A glycine sits just past the end of a helix in molybdenum cofactor guanylyltransferase from Alcaligenaceae. With no side chain in the way, it lets a binder lie close against the backbone, in a site that also offers acidic and aromatic residues. Our binder is a 116-residue nanobody.

Target sequence: MLAGLSTPLPSLAAVILAGGLGRRMGYQQKGLLSLNQRPLIEHILDKISPYTEHIMISANAAHEQYQAFGYPVVADLAPYQQRGPLAGIYSGITQLAEDIELIQILPCDSPYLPNNLAWLFYQYLESHPDKDLVVAATDDKVHPVIMQCRRRILQPLKTYLDDPAKQNRVMGFIRSCDYGTIQFSNHQQFTNINEPSLLAGYQV

Starting nanobody: QVQLVESGGGLVRTGGSLRLSCAASGSTSNIRYIKWYRQAPGLQREWIATIRRDGKVVYASSVEGRFTGSRENEETVYLYLNNLEPEDTAVYYCEVRLFFSGESYWGQGTQVTVSS

A model of the two together, with the target as the first chain:
Amino acid sequence: MLAGLSTPLPSLAAVILAGGLGRRMGYQQKGLLSLNQRPLIEHILDKISPYTEHIMISANAAHEQYQAFGYPVVADLAPYQQRGPLAGIYSGITQLAEDIELIQILPCDSPYLPNNLAWLFYQYLESHPDKDLVVAATDDKVHPVIMQCRRRILQPLKTYLDDPAKQNRVMGFIRSCDYGTIQFSNHQQFTNINEPSLLAGYQV
Amino acid sequence: QVQLVESGGGLVRTGGSLRLSCAASGSTSNIRYIKWYRQAPGLQREWIATIRRDGKVVYASSVEGRFTGSRENEETVYLYLNNLEPEDTAVYYCEVRLFFSGESYWGQGTQVTVSS
């Protein structure tokens, strides 16, 4: 997809999950590590920026380093700190403009995602108005943080996060929603980059 | 390939203002953002602002409220430096970053000197 070819999708925004406090990742900011001389988050930005300029980066550390990519950076809101990816999703959506109706959620560590993923999810939700969200699946698993959701999930998500009996896992919240799945045949496109030998530090 | 020219630097007194410009030429259709950096003598280059294609600007905390970026068109941006202090003395550079390839191009810089 060339940058000069614009096919934006109306009322779509994105929240990119760039990571938590860094403890589980050895205090490294995975989104800032380089693959093929490009930071991981930039690979994700290439996948979504043809469809929307309304992009939010969810990060709890390295705020200015993420900010240098030109998008707002949001940390987890105080009541939901340390509640995992759901906190980032909630906090990101709350900061989006009121005319945003659909939100693409993406991890920062899946640089090979299909170029048309956001478009496919958008078309699915346009044709299934009763669904709250759609999530990616491959033959081997569901990929919960690769989903597109309606803004209307915000209040149910808040209620879920406010309930101390609920687990922090994204799939737990998804199961409480009316959700669909889109099956992708090439599971390698959904590979998370977890091998340090493929990564190098990125300097902003 | 992209070529960048910064201009508008100079000598100003404390409290003064300058407008810097950065003009890109060449193969400019794939520009992702135009960023401003500065480098004071003996220090590392510091990111100060990123100007998006849609004209929105994100600032480093060190300059927020005093510096204002704007986009004239896809190839030309400005950086307005207000309430300048001697600590703002530096060579100011712009960087263009391209979509997909991730290639970066830098200008030669423009000197800003703030005297007391």

All structures here are computed, and each change in binding is a prediction about that variant's interface rather than a measurement. Numbering runs sequentially along each chain and follows no antibody scheme.

At the start, the binder's Thr50, Arg52 and Val58 in CDR2 surround that glycine, the target's Gly70. The binder's Arg32 and Arg97 form salt bridges with the target's Asp46 and Glu42, respectively. Each design is built on the current lead and compared with it, beginning with this nanobody.

## Design 1: Lys56

The replacement Lys56→Val changes a CDR2 residue that has no lasting contact with the target. It is expected to make little difference and is not kept. Valine makes no stable contact either, which probably explains the indifference.

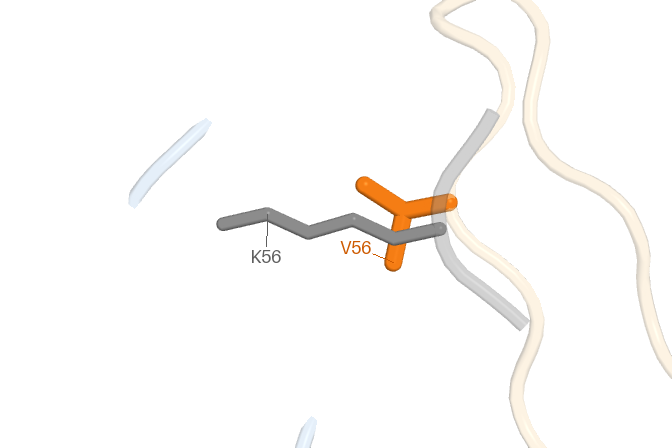
Lys56→Val, with the old side chain gray and the new one orange; target residues, blue in close-ups, are too distant to appear here. The close-ups each come from a single predicted structure, whose polar contacts are dashed; the description keeps to bonds found in a majority of the models.

## Design 2: Tyr33

In CDR1, Tyr33→Arg removes a ring that rests against the target's Phe69, in a residue that also hydrogen-bonds to Phe69's backbone. This is expected to hurt badly, so tyrosine stays. The variant cannot be placed reliably on the target. A flexible, charged side chain may be a poor partner for phenylalanine here.

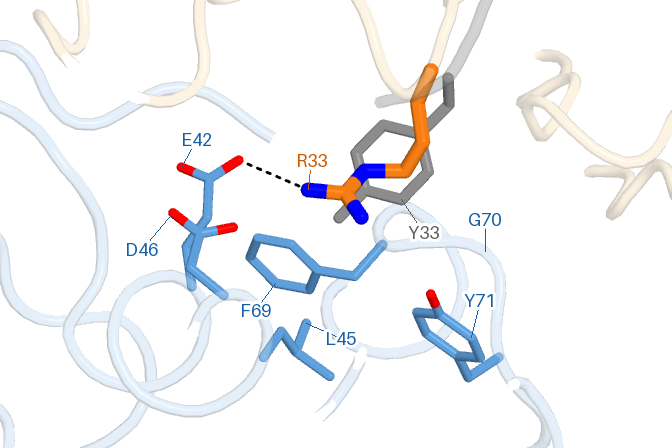
Tyr33→Arg among target residues including Glu42, Asp46 and Phe69.

## Design 3: Thr50

Thr50→Ile alters a CDR2 residue that hydrogen-bonds to the backbone of the target's Ala68 and lies against Gly70. The replacement is expected to hurt and is dropped. No dependable bound structure emerges, but isoleucine is larger and lacks the hydroxyl, so it plausibly fits poorly this near the target's backbone.

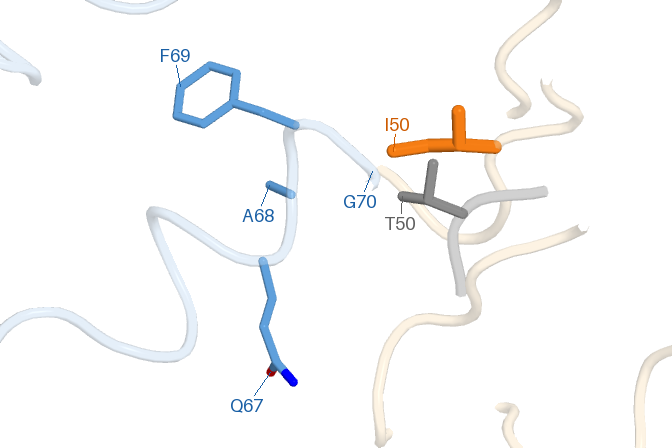
Thr50→Ile beside the target's Gln67, Ala68, Phe69 and Gly70.

## Design 4: Gly102

Gly102→Phe puts a ring where CDR3 only grazes the target's Arg38 and Glu42. Binding is expected to be hurt severely, and glycine remains. The variant's placement is uncertain. Perhaps the ring has no room, or the loop needs a backbone shape that glycine adopts easily.

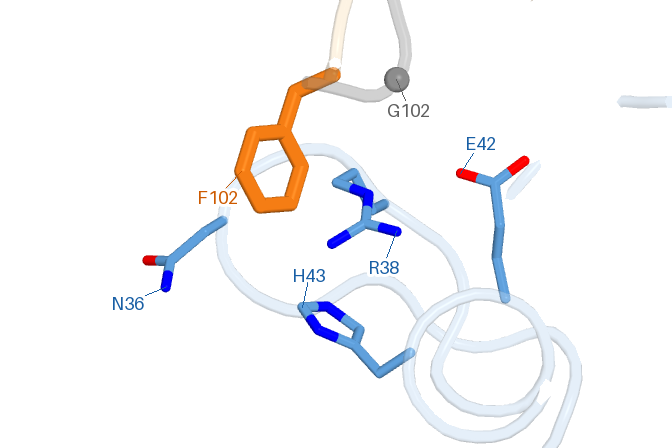
Gly102→Phe laid onto the earlier design's pose, near the target's Asn36, Arg38, Glu42 and His43.

## Design 5: Leu98

Also in CDR3, Leu98→Phe enlarges a residue with no consistent target partner. It is expected to help, and this design becomes the current lead.

Phenylalanine finds no consistent partner either, and the binder's Phe100 loses a backbone hydrogen bond to the target's Arg38. The contacts do not explain the gain, though an effect on loop shape is possible.

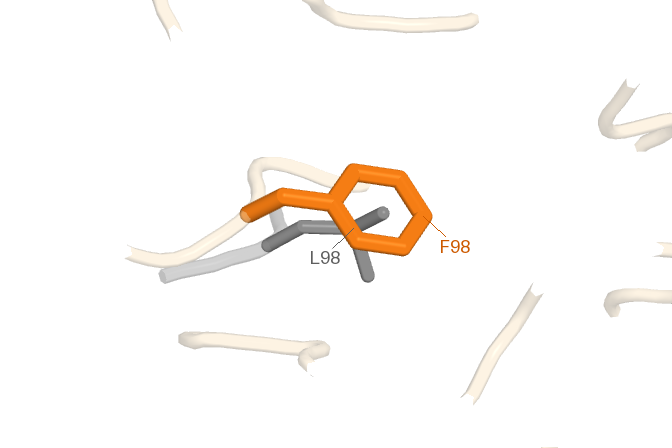
Leu98→Phe, with no target residue near enough to draw.

## Design 6: Arg53, Phe99 and Phe100

Arg53→Tyr, Phe99→Val and Phe100→Tyr come together. Arg53 has no regular contact, while Phe99 brushes the target's Asp46 and Ser49. Phe100 sits against the target's Leu2 and Asp46, with a backbone hydrogen bond to the latter. The set is expected to hurt greatly and is discarded.

Tyr53 now meets Leu2, and Val99 only skims Asp46. Tyr100 stays against Asp46 but leaves Leu2, and its backbone bond moves to the target's Arg38. The binder's Arg32 also loses a salt bridge with the target's Glu42. Disturbed CDR3 packing may be responsible, but no single replacement can be blamed.

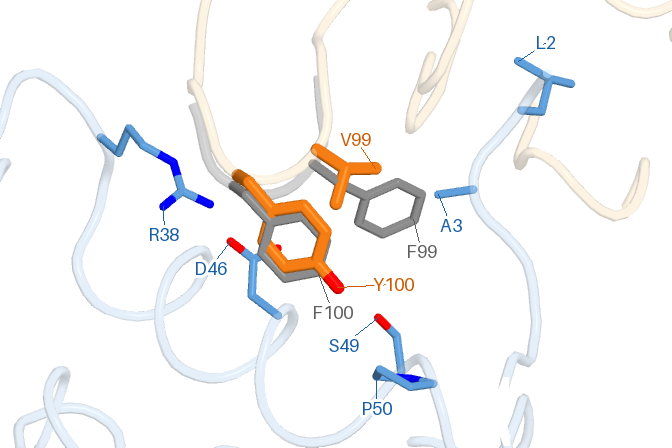
Phe100→Tyr and Phe99→Val, with target residues including Leu2, Arg38, Asp46 and Ser49.

## Design 7: Tyr33, Ile34 and Val58

This design combines Tyr33→Ile, Ile34→Met and Val58→Gln. In the current lead, Tyr33 touches the target's Phe69 and hydrogen-bonds to Glu42. Ile34 has no stable contact, and Val58 lies on the target's Gln67 and Gly70. Together they are expected to help, and all three are carried forward.

Ile33 keeps the Phe69 contact, while Met34 stays out of the interface. Gln58 retains valine's contacts, hydrogen-bonds to Gln67 and reaches the target's Tyr71 and Pro72. The binder's Arg52 gains a salt bridge to the target's Glu53, and Phe100 regains its backbone bond to the target's Arg38. The binder's Arg32 gives up its Asp46 bridge and its packing against Glu42, and bonds to the Phe69 backbone. Glutamine's reach and polar tip plausibly contribute, but the credit belongs to the set.

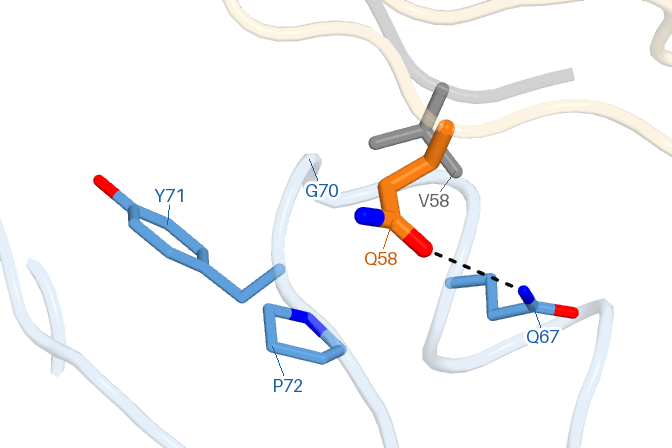
Val58→Gln beside the target's Gln67, Gly70, Tyr71 and Pro72.

## Design 8: Arg97

Arg97→Tyr replaces the CDR3 arginine that forms a salt bridge with the target's Glu42. It is expected to hurt substantially, so the current lead stands.

Tyrosine leans on Glu42 and hydrogen-bonds to the target's Arg38, but it carries no charge. The binder's Arg32 loses its own Glu42 bridge, and Ile33 and Lys35 lose their packing against the target's Phe69 and Ala68. The charge pair thus seems to help hold CDR1 in place too.

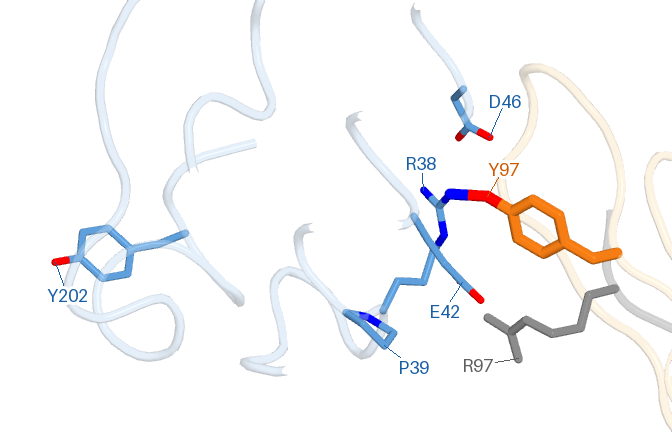
Arg97→Tyr, with target residues including Arg38, Glu42 and Asp46.

## Design 9: Lys35

Lys35→Val shortens a CDR1 side chain that rests on the target's Ala68. The change is expected to help, giving a new current lead.

Valine makes only glancing contact with Ala68, and the backbone bond to the target's Arg38 passes from the binder's Phe100 to Ser101. These contacts offer no clear explanation. One possibility is that valine avoids the cost of partly burying a charge beside alanine.

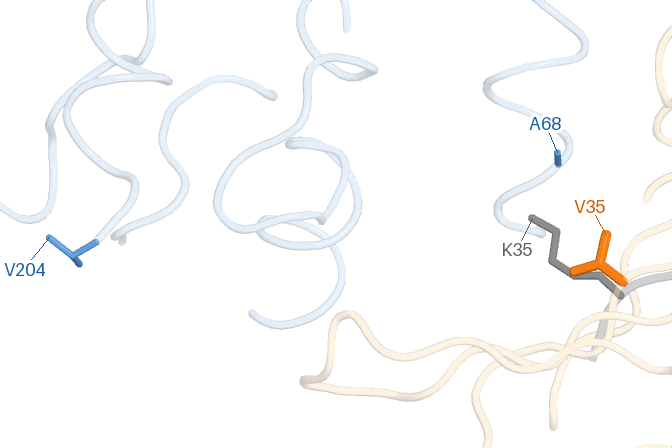
Lys35→Val near the target's Ala68 and Val204.

## Design 10: Arg97

With Arg97→Gly, the side chain paired with the target's Glu42 is removed altogether. This is expected to hurt sharply, and arginine is retained. There is no trustworthy bound structure to inspect. Since neither a large neutral ring nor glycine can substitute, the positive charge probably matters.

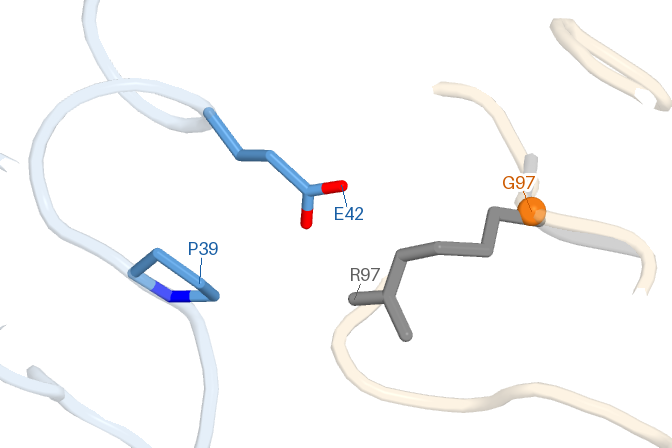
Arg97→Gly laid onto the earlier design's pose, beside the target's Pro39 and Glu42.

## Design 11: Ile33

Ile33→Tyr restores the starting residue where isoleucine now contacts the target's Phe69. The reversal is expected to hurt a great deal and is not adopted.

Tyrosine still touches Phe69 and adds a hydrogen bond to the target's Glu42. However, the binder's Arg32 abandons Glu42 and the Phe69 backbone for Asp46. The binder's Arg97 comes near the target's like-charged Arg38, and Phe99 leaves the target's Ser49. In this background, the smaller isoleucine seems to leave the arginines better placed. A new hydrogen bond can cost its neighbours more than it brings.

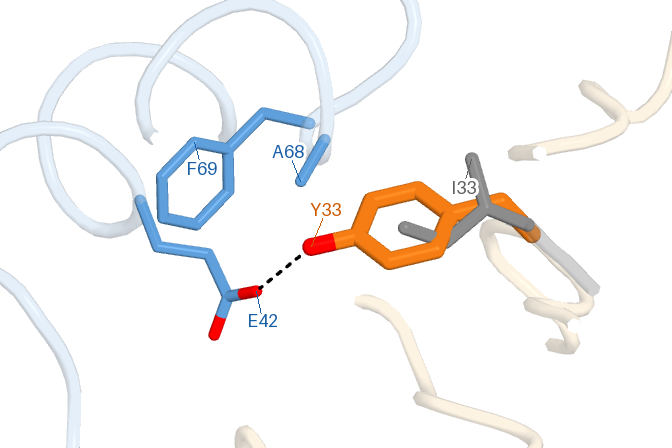
Ile33→Tyr beside the target's Glu42, Ala68 and Phe69.

## Design 12: Tyr59

Tyr59→Phe takes the hydroxyl from a CDR2 residue whose backbone hydrogen-bonds to the target's Gln67. It is expected neither to help nor to hurt, and tyrosine stays. Phe59 only brushes Gln67, suggesting that neither the hydroxyl nor that bond contributes much.

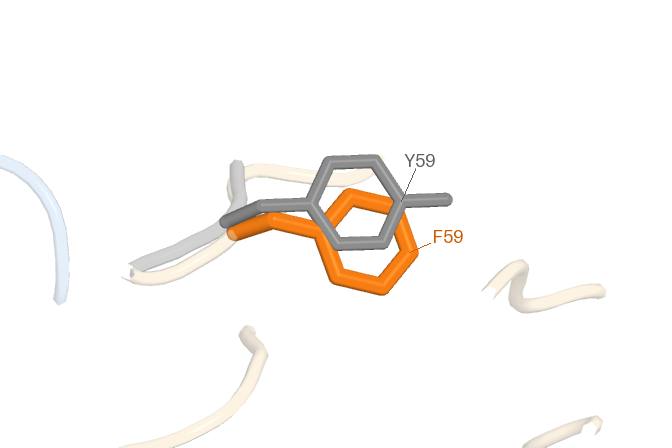
Tyr59→Phe, with no target residue within drawing distance.

## Design 13: Thr50, Arg97 and Phe98

Here Thr50→Ser joins Arg97→Tyr and Phe98→Val. Thr50 bonds to the target's Ala68 backbone and nestles against Ala68 and Gly70. Arg97 pairs with the target's Glu42, and Phe98 grazes the target's Arg38. The combination is expected to hurt heavily and is set aside.

How this variant would sit is unclear. Arg97→Tyr is damaging alone in design 8 and might account for the result, so we learn little about the other two.

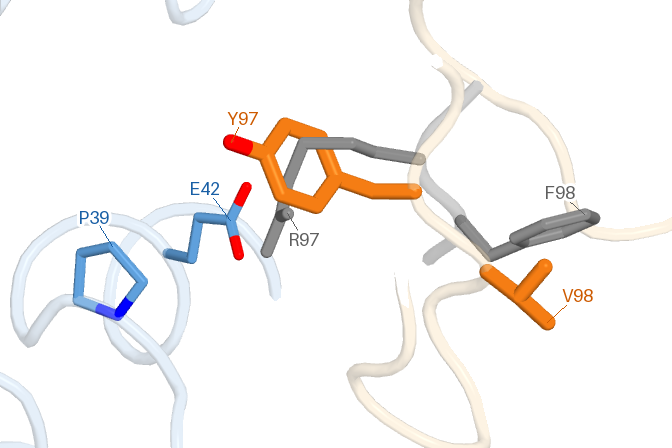
Arg97→Tyr and Phe98→Val laid onto the earlier design's pose, near the target's Pro39 and Glu42.

## Design 14: Phe100

Phe100→Gly removes the ring lying against the target's Leu2 and Asp46, from a residue whose backbone also bonds to Asp46. Predicted binding is hurt badly, so phenylalanine stays.

Glycine preserves the backbone bond, but the packing disappears, and the binder's Gln58 no longer presses against the target's Gln67. The ring's nonpolar surface appears to supply something the bond alone cannot.

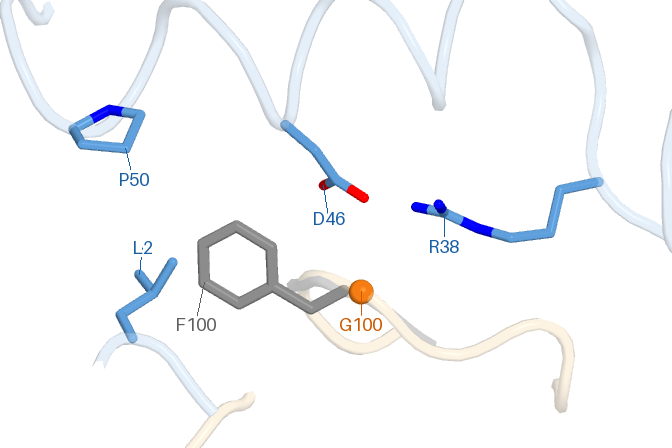
Phe100→Gly among the target's Leu2, Arg38, Asp46 and Pro50.

## Design 15: Val35, Val57 and Gln58

The replacements are Val35→Lys, Val57→Thr and Gln58→His. Val35 skims the target's Ala68, and Val57 has no lasting partner. Gln58 hydrogen-bonds to the target's Gln67 and covers Gly70 through Pro72. This trio is expected to hurt considerably, and none is kept.

The binder settles in a different orientation. Lys35 forms a salt bridge with the target's Glu42, and Thr57 grazes the target's Glu64. His58 hydrogen-bonds to Glu64 and lies against it, Gln67 and Ala68. These contacts apparently cannot make up for the former arrangement, though the cause of the shift is not isolated.

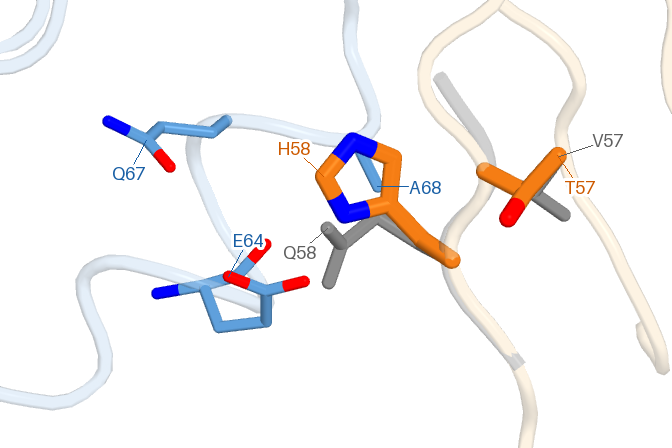
Gln58→His and Val57→Thr, with the old binder laid onto the new pose beside the target's Glu64, Gln67 and Ala68.

## Design 16: Ser101

Ser101→Asn changes a CDR3 residue that bonds through its backbone to the target's Arg38. Binding is expected to stay about level, and the current lead is unchanged. Asparagine keeps the bond, and the binder's Arg32 adds packing against the target's Glu42. The swap is probably tolerated because the bond does not use the side chain.

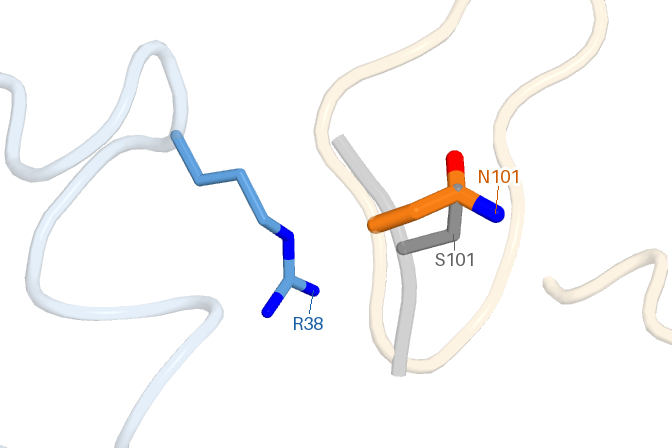
Ser101→Asn beside the target's Arg38.

## Design 17: Thr50

Thr50→Ile is now made in the current lead, where threonine touches the target's Ala68 and Gly70 and bonds to the Ala68 backbone. Here it is expected to hurt severely, and threonine remains. As in design 3, no reliable placement is found. Seeing this in two backgrounds strengthens the inference that the position suits a small, polar side chain.

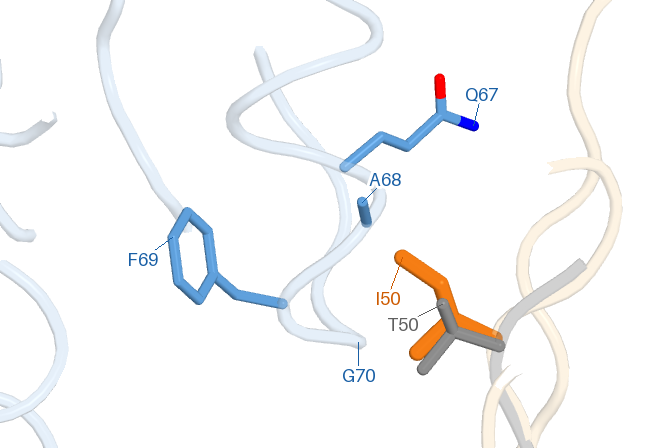
Thr50→Ile laid onto the earlier design's pose, with the target's Gln67, Ala68, Phe69 and Gly70.

## Design 18: Ile33, Gln58 and Phe100

Ile33→Tyr, Gln58→Arg and Phe100→Tyr span all three CDRs. Ile33 meets the target's Phe69, Gln58 engages its Gln67 and Gly70 through Pro72, and Phe100 rests on its Leu2 and Asp46. Taken together, they are expected to hurt greatly and are not carried forward.

Tyr33 adds a bond to the target's Glu42, Arg58 loses Gln67, and Tyr100 loses Leu2. The binder's Arg32 leaves the Phe69 backbone, pairs with Asp46 and approaches the target's positive Arg38. The resemblance to design 11 suggests that Tyr33 contributes, although the other losses may matter too.

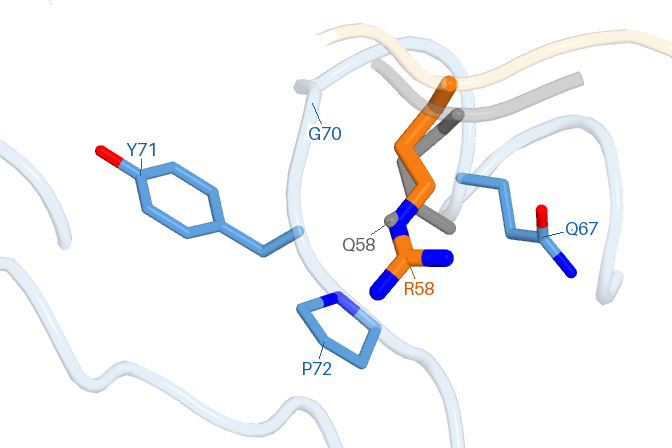
Gln58→Arg beside the target's Gln67, Gly70, Tyr71 and Pro72.

## What this target wants

The best overall is design 9, which carries Tyr33→Ile, Ile34→Met, Lys35→Val, Val58→Gln and Leu98→Phe. Its interface is modelled with confidence, and its predicted binding is far better than that of the starting nanobody.

Final sequence: QVQLVESGGGLVRTGGSLRLSCAASGSTSNIRIMVWYRQAPGLQREWIATIRRDGKVQYASSVEGRFTGSRENEETVYLYLNNLEPEDTAVYYCEVRFFFSGESYWGQGTQVTVSS

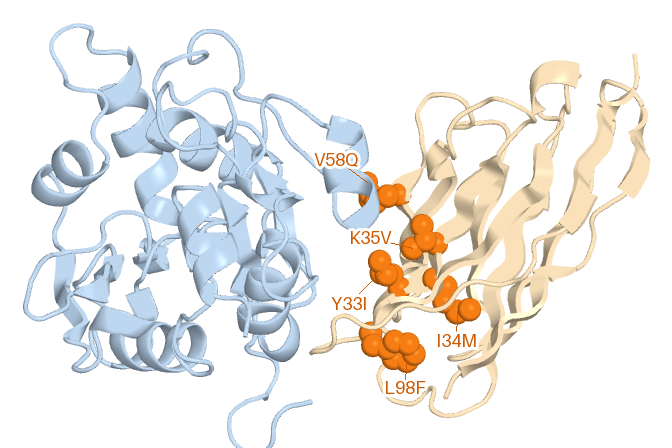
The final complex, with the target pale blue, the binder pale orange and the side chains that differ from the start as orange spheres.

The predictions favor positive charge at the target's Glu42, supplied by the binder's Arg97 and supported by Arg32. They favor threonine at binder position 50, close against the target's Ala68 and Gly70, and phenylalanine at 100, against the target's Leu2 and Asp46. In CDR1 they prefer compact nonpolar side chains: isoleucine at 33 beside the target's Phe69, and valine at 35 near its Ala68.

Glutamine at binder position 58 fits the target's Gln67 and the adjoining loop, though its contribution is never isolated. Phenylalanine at 98 is favored for reasons the contacts leave open. The framework's Trp47 and Ser61 meet the target's Glu64 in both the starting and final designs, but are untested.

The predictions argue against removing the charge at binder position 97 or the ring at 100, and against isoleucine at 50, phenylalanine at 102, and arginine or a restored tyrosine at 33. A replacement is best judged by the whole interface, since a new hydrogen bond or salt bridge here can come at the expense of the contacts around it.